The target is an Escherichia tail fiber assembly protein, or possibly one domain of it: PITEAEKLFRIREAEETKNSLMQVASEHIAPLQDAVDLEIATEEENSLLEAWKKYRVLLNRVDTSTA

The starting binder is a nanobody of 126 residues: EVQLVESGGGLVQPGGSLRLSCAASGRILSFHTSAWFRQAPGQEREFVAGIGPLDDETLYADSVRGRFTNSRDNSKNTLYLQMNSLRAEDTAVYYCAAVLVVPEDRIRDENYYDYWGQGTLVTVSS

Predicted starting complex, target first:
Amino acid sequence: PITEAEKLFRIREAEETKNSLMQVASEHIAPLQDAVDLEIATEEENSLLEAWKKYRVLLNRVDTSTA
Amino acid sequence: EVQLVESGGGLVQPGGSLRLSCAASGRILSFHTSAWFRQAPGQEREFVAGIGPLDDETLYADSVRGRFTNSRDNSKNTLYLQMNSLRAEDTAVYYCAAVLVVPEDRIRDENYYDYWGQGTLVTVSS
């Protein structure tokens, strides 16, 4: 059986991973959104933007309280 | 950085089964799109099966649908490919691949995947 300290470490690790990936997603989204807003986005940039936005939505829903 | 190591390949008779494993380290695989590709001698590498991040949907190449089952065990950070009803044309080196994000219509495109294992050989021969 895992200890309470081990559970808390796993929860913190999952939260840090989620937070890190939320930042990564936001960093990828920003320039793609700028390209779309300026109406100079390529077809590939539009597809990537949609994919990163979906990823960020799904990632935001992850519940890290149970590790 | 994700490190991927495939295992489970071998020699099997037509109609047989094998289970391939892809163990990941360095990053949690459930946050990635993960896929199997295969390459037969003299052929281009082709998509076999993929599974999206955070337990999203699984996709299969038409040639393996119904015979292969792709799954991910998040507790072991491992991707599995259960291959049943094997045929000679399934003979290939099988590669595990991963990427954080890929457009849905590009999941089958090997050029979108950032991380690759070294492959495991599956030979289907009588």

The site is mostly helical. Target L21, W52, Y55, L58 and L59 form a hydrophobic surface, with the charged E44 and K54 nearby. The nanobody meets it with F31 in CDR1, with P53, L54 and D56 in CDR2, and with L100, V101, P103 and Y112 in CDR3. Numbering runs sequentially along each chain, without an antibody scheme, and all changes are in the binder. Every structure and binding outcome here is a computed prediction, with nothing measured in the lab.

## Design 1: F31->D and Y112->N

Binder F31 lies against target T17, L21 and L59 and makes a backbone hydrogen bond to Y55, while binder Y112 hydrogen-bonds to target E44. For binding, the two changes together are predicted to be detrimental, so the start remains the running best.

D31 keeps only L21 and the backbone bond, and N112 has no lasting contact. A carboxylate probably suits the leucines poorly, and asparagine may be too short to reach E44, but the two effects cannot be separated.

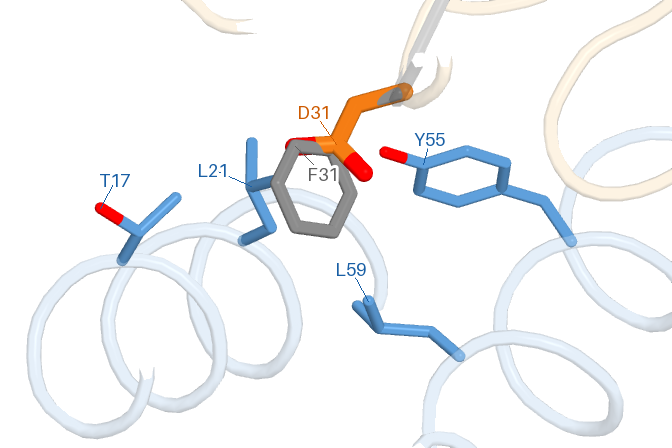
F31->D, with the old side chain gray, the new one orange, and target T17, L21, Y55 and L59 blue. These views use one predicted model apiece and draw its polar contacts as dashes; the text goes by what most predictions agree on, which may be fewer bonds.

## Design 2: S30->R

S30, in CDR1, has no regular partner on the target. Given S30->R, predicted binding rises, and the change is carried forward.

The long arginine grazes target V62, D63 and A67. In CDR2, binder L54 moves from target V62 to Y55, and binder D55 gains a salt bridge to target K54 and contact with L58. The benefit may owe as much to this adjustment as to the arginine's own light contacts.

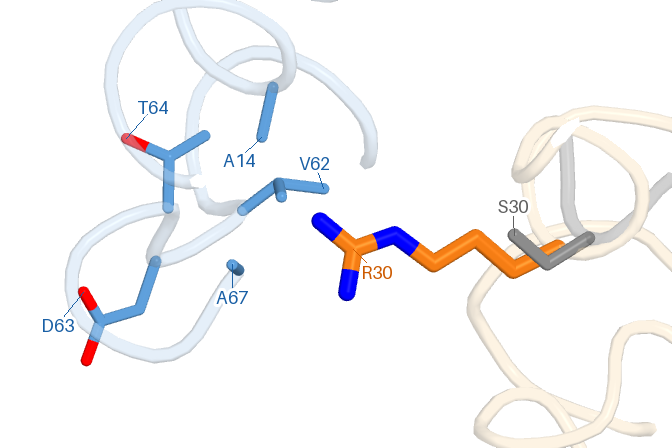
S30->R, with target A14, V62, D63, T64 and A67.

## Design 3: L100->Y and V101->M

Both CDR3 residues rest on target W52 and Y55, with L100 also reaching target L21 and V101 target A51. The modelled complex bearing these changes is likely far looser than with the running best, and neither is kept.

Y100 retains only L21, whereas M101 keeps the valine's partners. Binder D55 loses target K54 and L58, and binder P103 shifts from target S47 to A51. The lost contacts suggest that the tyrosine ring fits badly, though methionine may contribute.

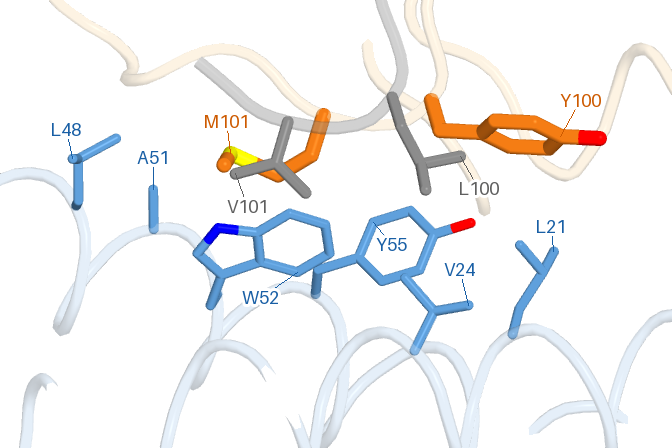
L100->Y and V101->M, with target L21, A51, W52 and Y55.

## Design 4: I28->V and V102->T

I28 in CDR1 brushes target T17, and V102 in CDR3 brushes target A51. Computed binding is essentially unaltered, and the running best stands.

Both light contacts persist. These peripheral positions seem to tolerate a small shift in size or polarity.

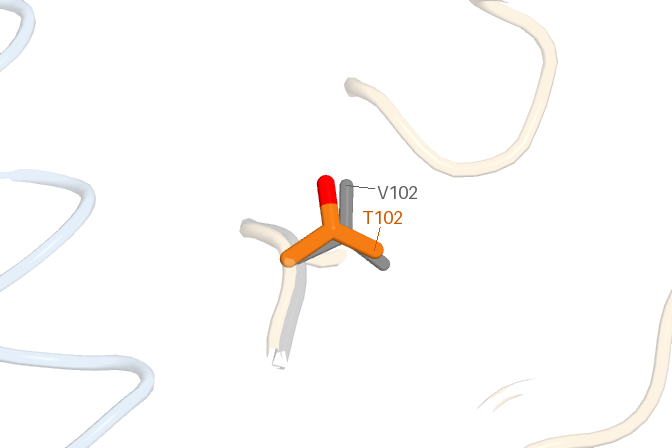
V102->T, with no target residue near enough to draw.

## Design 5: F31->Y and Y112->R

F31 sits against target T17, L21 and L59, and Y112 hydrogen-bonds to target E44. This pair of changes is predicted to benefit binding, and both join R30 in the running best.

Y31 keeps the phenylalanine's contacts, including the backbone bond to target Y55. R112 forms a salt bridge with E44. Preserving the ring and pairing opposite charges are both plausible chemistry here, but this design alone cannot assign the credit.

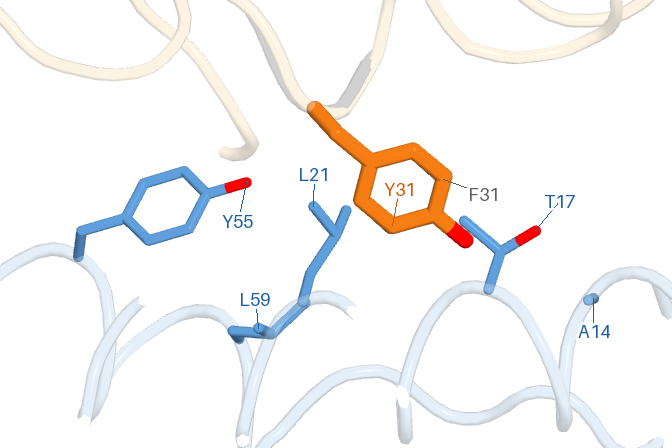
F31->Y, with target A14, T17, L21, Y55 and L59.

## Design 6: Y31->F

This change removes the hydroxyl from the ring lying against target T17, L21 and L59, leaving binder R112 in place. Predicted binding drops, so Y31 stays.

F31 has the same partners and the same backbone bond. The comparison isolates a preference for tyrosine, although the contacts do not explain it.

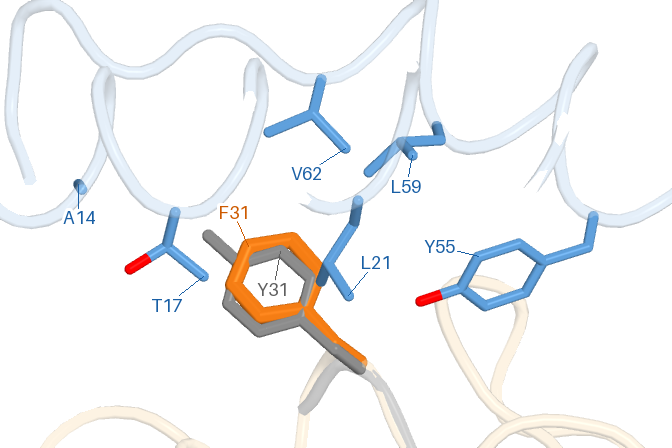
Y31->F, with target T17, L21, Y55, L59 and V62.

## Design 7: R30->D and L100->F

R30 now only skims target V62, while L100 nestles among target L21, W52 and Y55. The resulting complex is expected to be looser than with the running best, and both changes are dropped.

D30 makes no stable contact, F100 loses Y55, and binder L54 slips from target Y55 back to V62. Both rings tried at position 100 lose Y55, which suggests that leucine fits better. The charge reversal at position 30 could also account for the result.

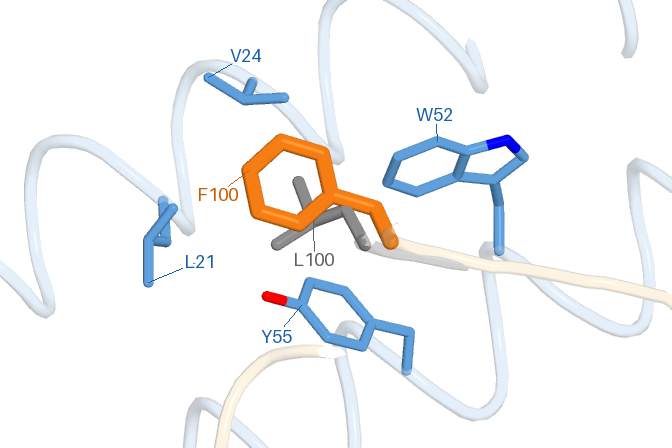
L100->F, with target L21, V24, W52 and Y55.

## Design 8: R112->W

R112, in CDR3, holds the salt bridge to target E44. With tryptophan there, computed binding is about the same, and R112 is retained.

W112 lies against target E44 and L48. Its broad ring may recover through surface contact what is lost with the charge pair.

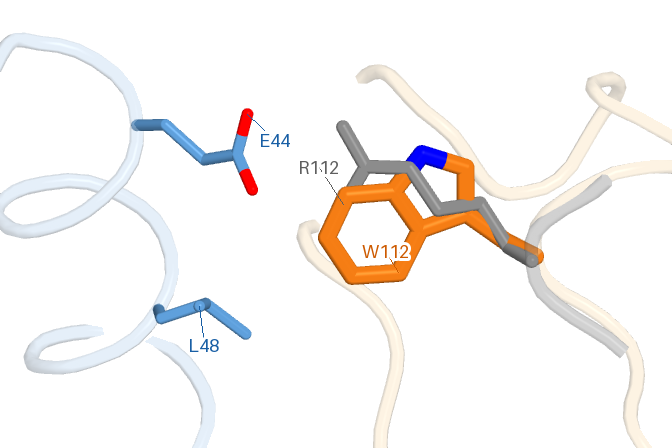
R112->W, with target E44 and L48.

## Design 9: S34->A and P53->A

S34 in CDR1 has no lasting target contact, and P53 in CDR2 leans on target Y55. The two alanines are predicted to be beneficial for binding, and this design becomes the running best.

A53 still meets Y55 and A34 still has no target partner, so the contacts leave the gain unexplained. Removing proline's constraint might let CDR2 settle, or A34 might improve the nanobody's internal packing. Neither change is tested alone.

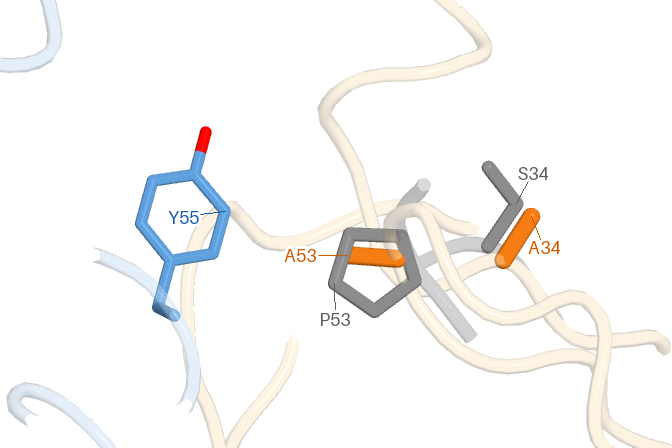
P53->A and S34->A, with target Y55.

## Design 10: G52->S and I107->R

Neither G52 in CDR2 nor I107 in CDR3 regularly touches the target. Given these changes, predicted binding stays level, and they are not adopted.

The new hydroxyl and positive charge find no steady target partner either, which probably explains their lack of effect.

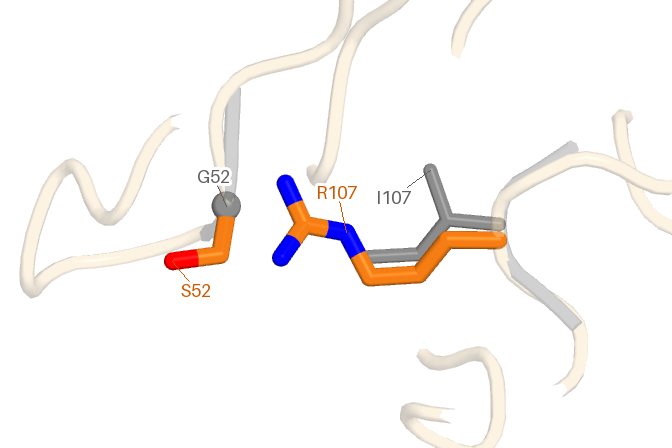
G52->S and I107->R, with no target residue near enough to draw.

## Design 11: I28->P and T33->V

In CDR1, I28 lightly touches target T17, and T33 has no consistent contact. The modelled complex is likely no different in strength, so the running best holds.

P28 still brushes T17, and V33 gains no partner. Binder R27 leaves the like-charged target R10 and settles against target L21. That looks favorable, yet it brings no evident advantage.

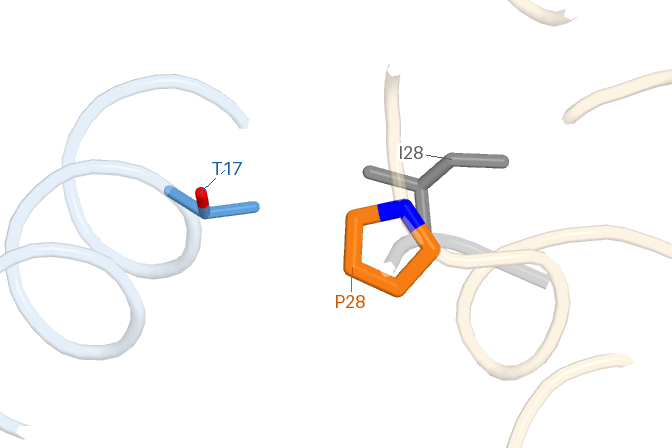
I28->P, with target T17.

## Design 12: T33->V

Here T33, which lacks a target partner, changes alone. The predicted effect on binding is neutral, and threonine stays.

Valine does not engage the target either. Its similar branched shape probably leaves the loop much as it is.

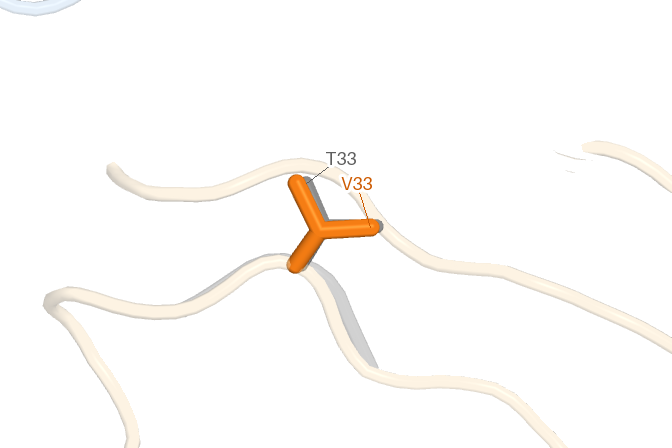
T33->V, with no target residue near enough to draw.

## Design 13: Y31->D and L54->W

Y31 covers target T17, L21 and L59, and L54 covers target Y55, L58 and L59. Predicted binding drops sharply, and both changes are discarded.

D31 keeps only L21 and loses the backbone bond to Y55. W54 touches target Y55 and V62 but neither leucine, and binder D55 loses target K54 and L58. Binder R27 moves away from target R10, evidently without compensating. Aspartate probably strips away hydrophobic contact, as in design 1, while the bulky tryptophan may displace CDR2. Their shares of the loss are unknown.

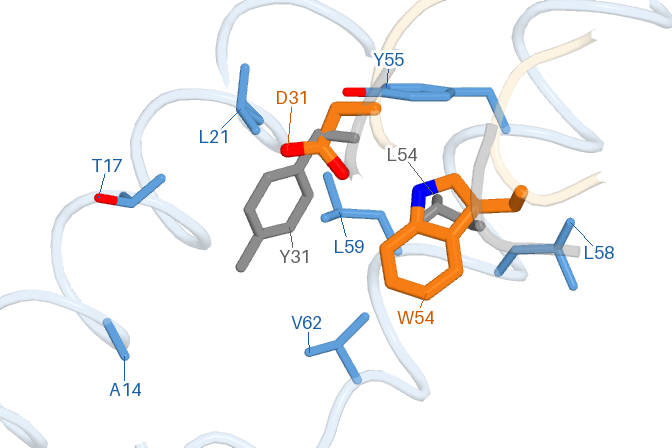
Y31->D and L54->W, with target T17, L21, Y55, L58, L59 and V62.

## Design 14: I28->P

I28, which grazes target T17, now changes alone. Computed binding is effectively unaltered, and isoleucine is kept.

P28 preserves the light contact, and binder R27 again trades target R10 for L21. Proline is therefore enough to cause that shift, and the repulsion it relieves appears to be minor.

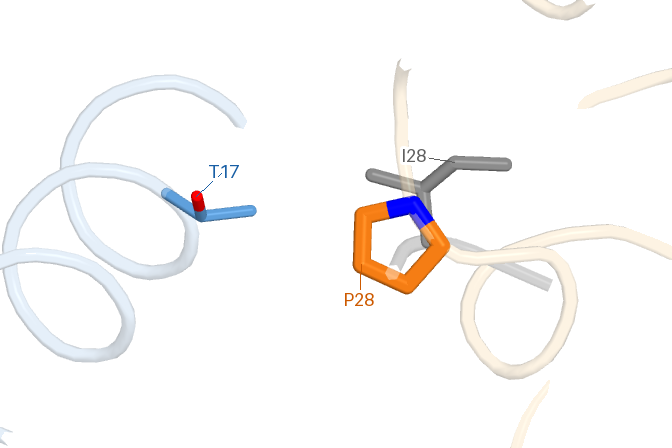
I28->P on its own, with target T17.

## Design 15: H32->Y and I107->R

H32 in CDR1 and I107 in CDR3 both lack stable target contacts. The pair is predicted to be neutral for binding, leaving the running best unchanged.

Neither new residue engages the target. Although position 32 adjoins binder Y31, its side chain presumably points elsewhere.

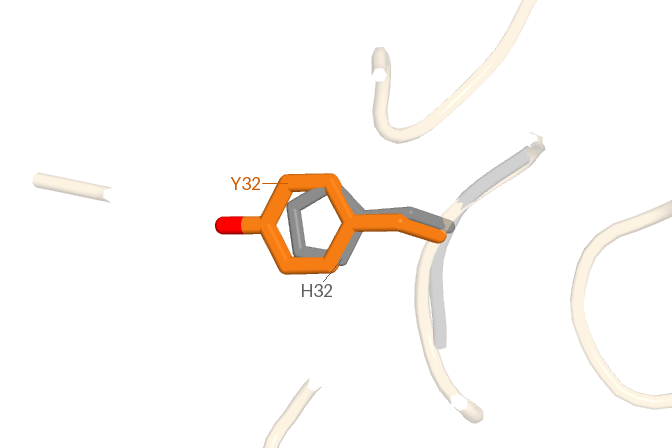
H32->Y, with no target residue near enough to draw.

## Design 16: L54->I and P103->I

L54 rests on target Y55, L58 and L59, and P103 on target S47 and L48. Expected binding stays level, and neither change is carried forward.

Each isoleucine keeps its predecessor's contacts. A moderately sized aliphatic side chain seems sufficient at both positions.

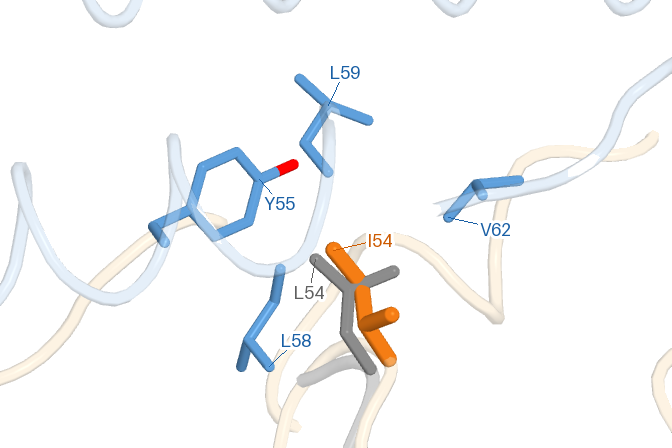
L54->I, with target Y55, L58, L59 and V62.

## What the target wants

The overall best is design 9, which carries S30->R, F31->Y, S34->A, P53->A and Y112->R and is predicted to bind far better than the start, with a confidently modelled interface.

Its sequence is: EVQLVESGGGLVQPGGSLRLSCAASGRILRYHTAAWFRQAPGQEREFVAGIGALDDETLYADSVRGRFTNSRDNSKNTLYLQMNSLRAEDTAVYYCAAVLVVPEDRIRDENRYDYWGQGTLVTVSS

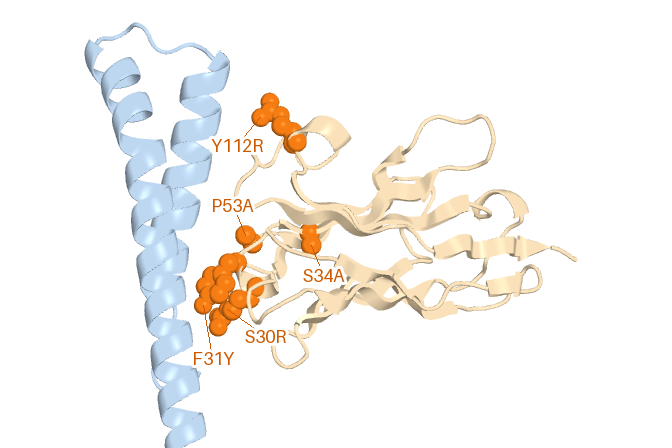
The final complex, with the target pale blue, the binder pale orange, and side chains that differ from the start as orange spheres.

The predictions favor hydrophobic cover around target Y55 from all three binder loops. Position 31 wants a ring, with tyrosine preferred to phenylalanine. Leucine or isoleucine serves at 54, while L100 and V101 cover target W52 and Y55. Arginine is favored at 30, and alanines at 34 and 53 are favored as a pair.

Around this core, binder D55 and E104 form salt bridges with target K54, and binder R112 with target E44, although tryptophan does about as well at 112. The changes tried at 28, 32, 33, 52, 102 and 107, which have little or no target contact, make little difference.

The predictions argue against aspartate at 30 or 31, asparagine at 112, methionine at 101, and aromatic bulk at 54 or 100. Each is seen only alongside another change, so the firmest warnings are those that recur: avoid an acid at 31 and a ring at 100.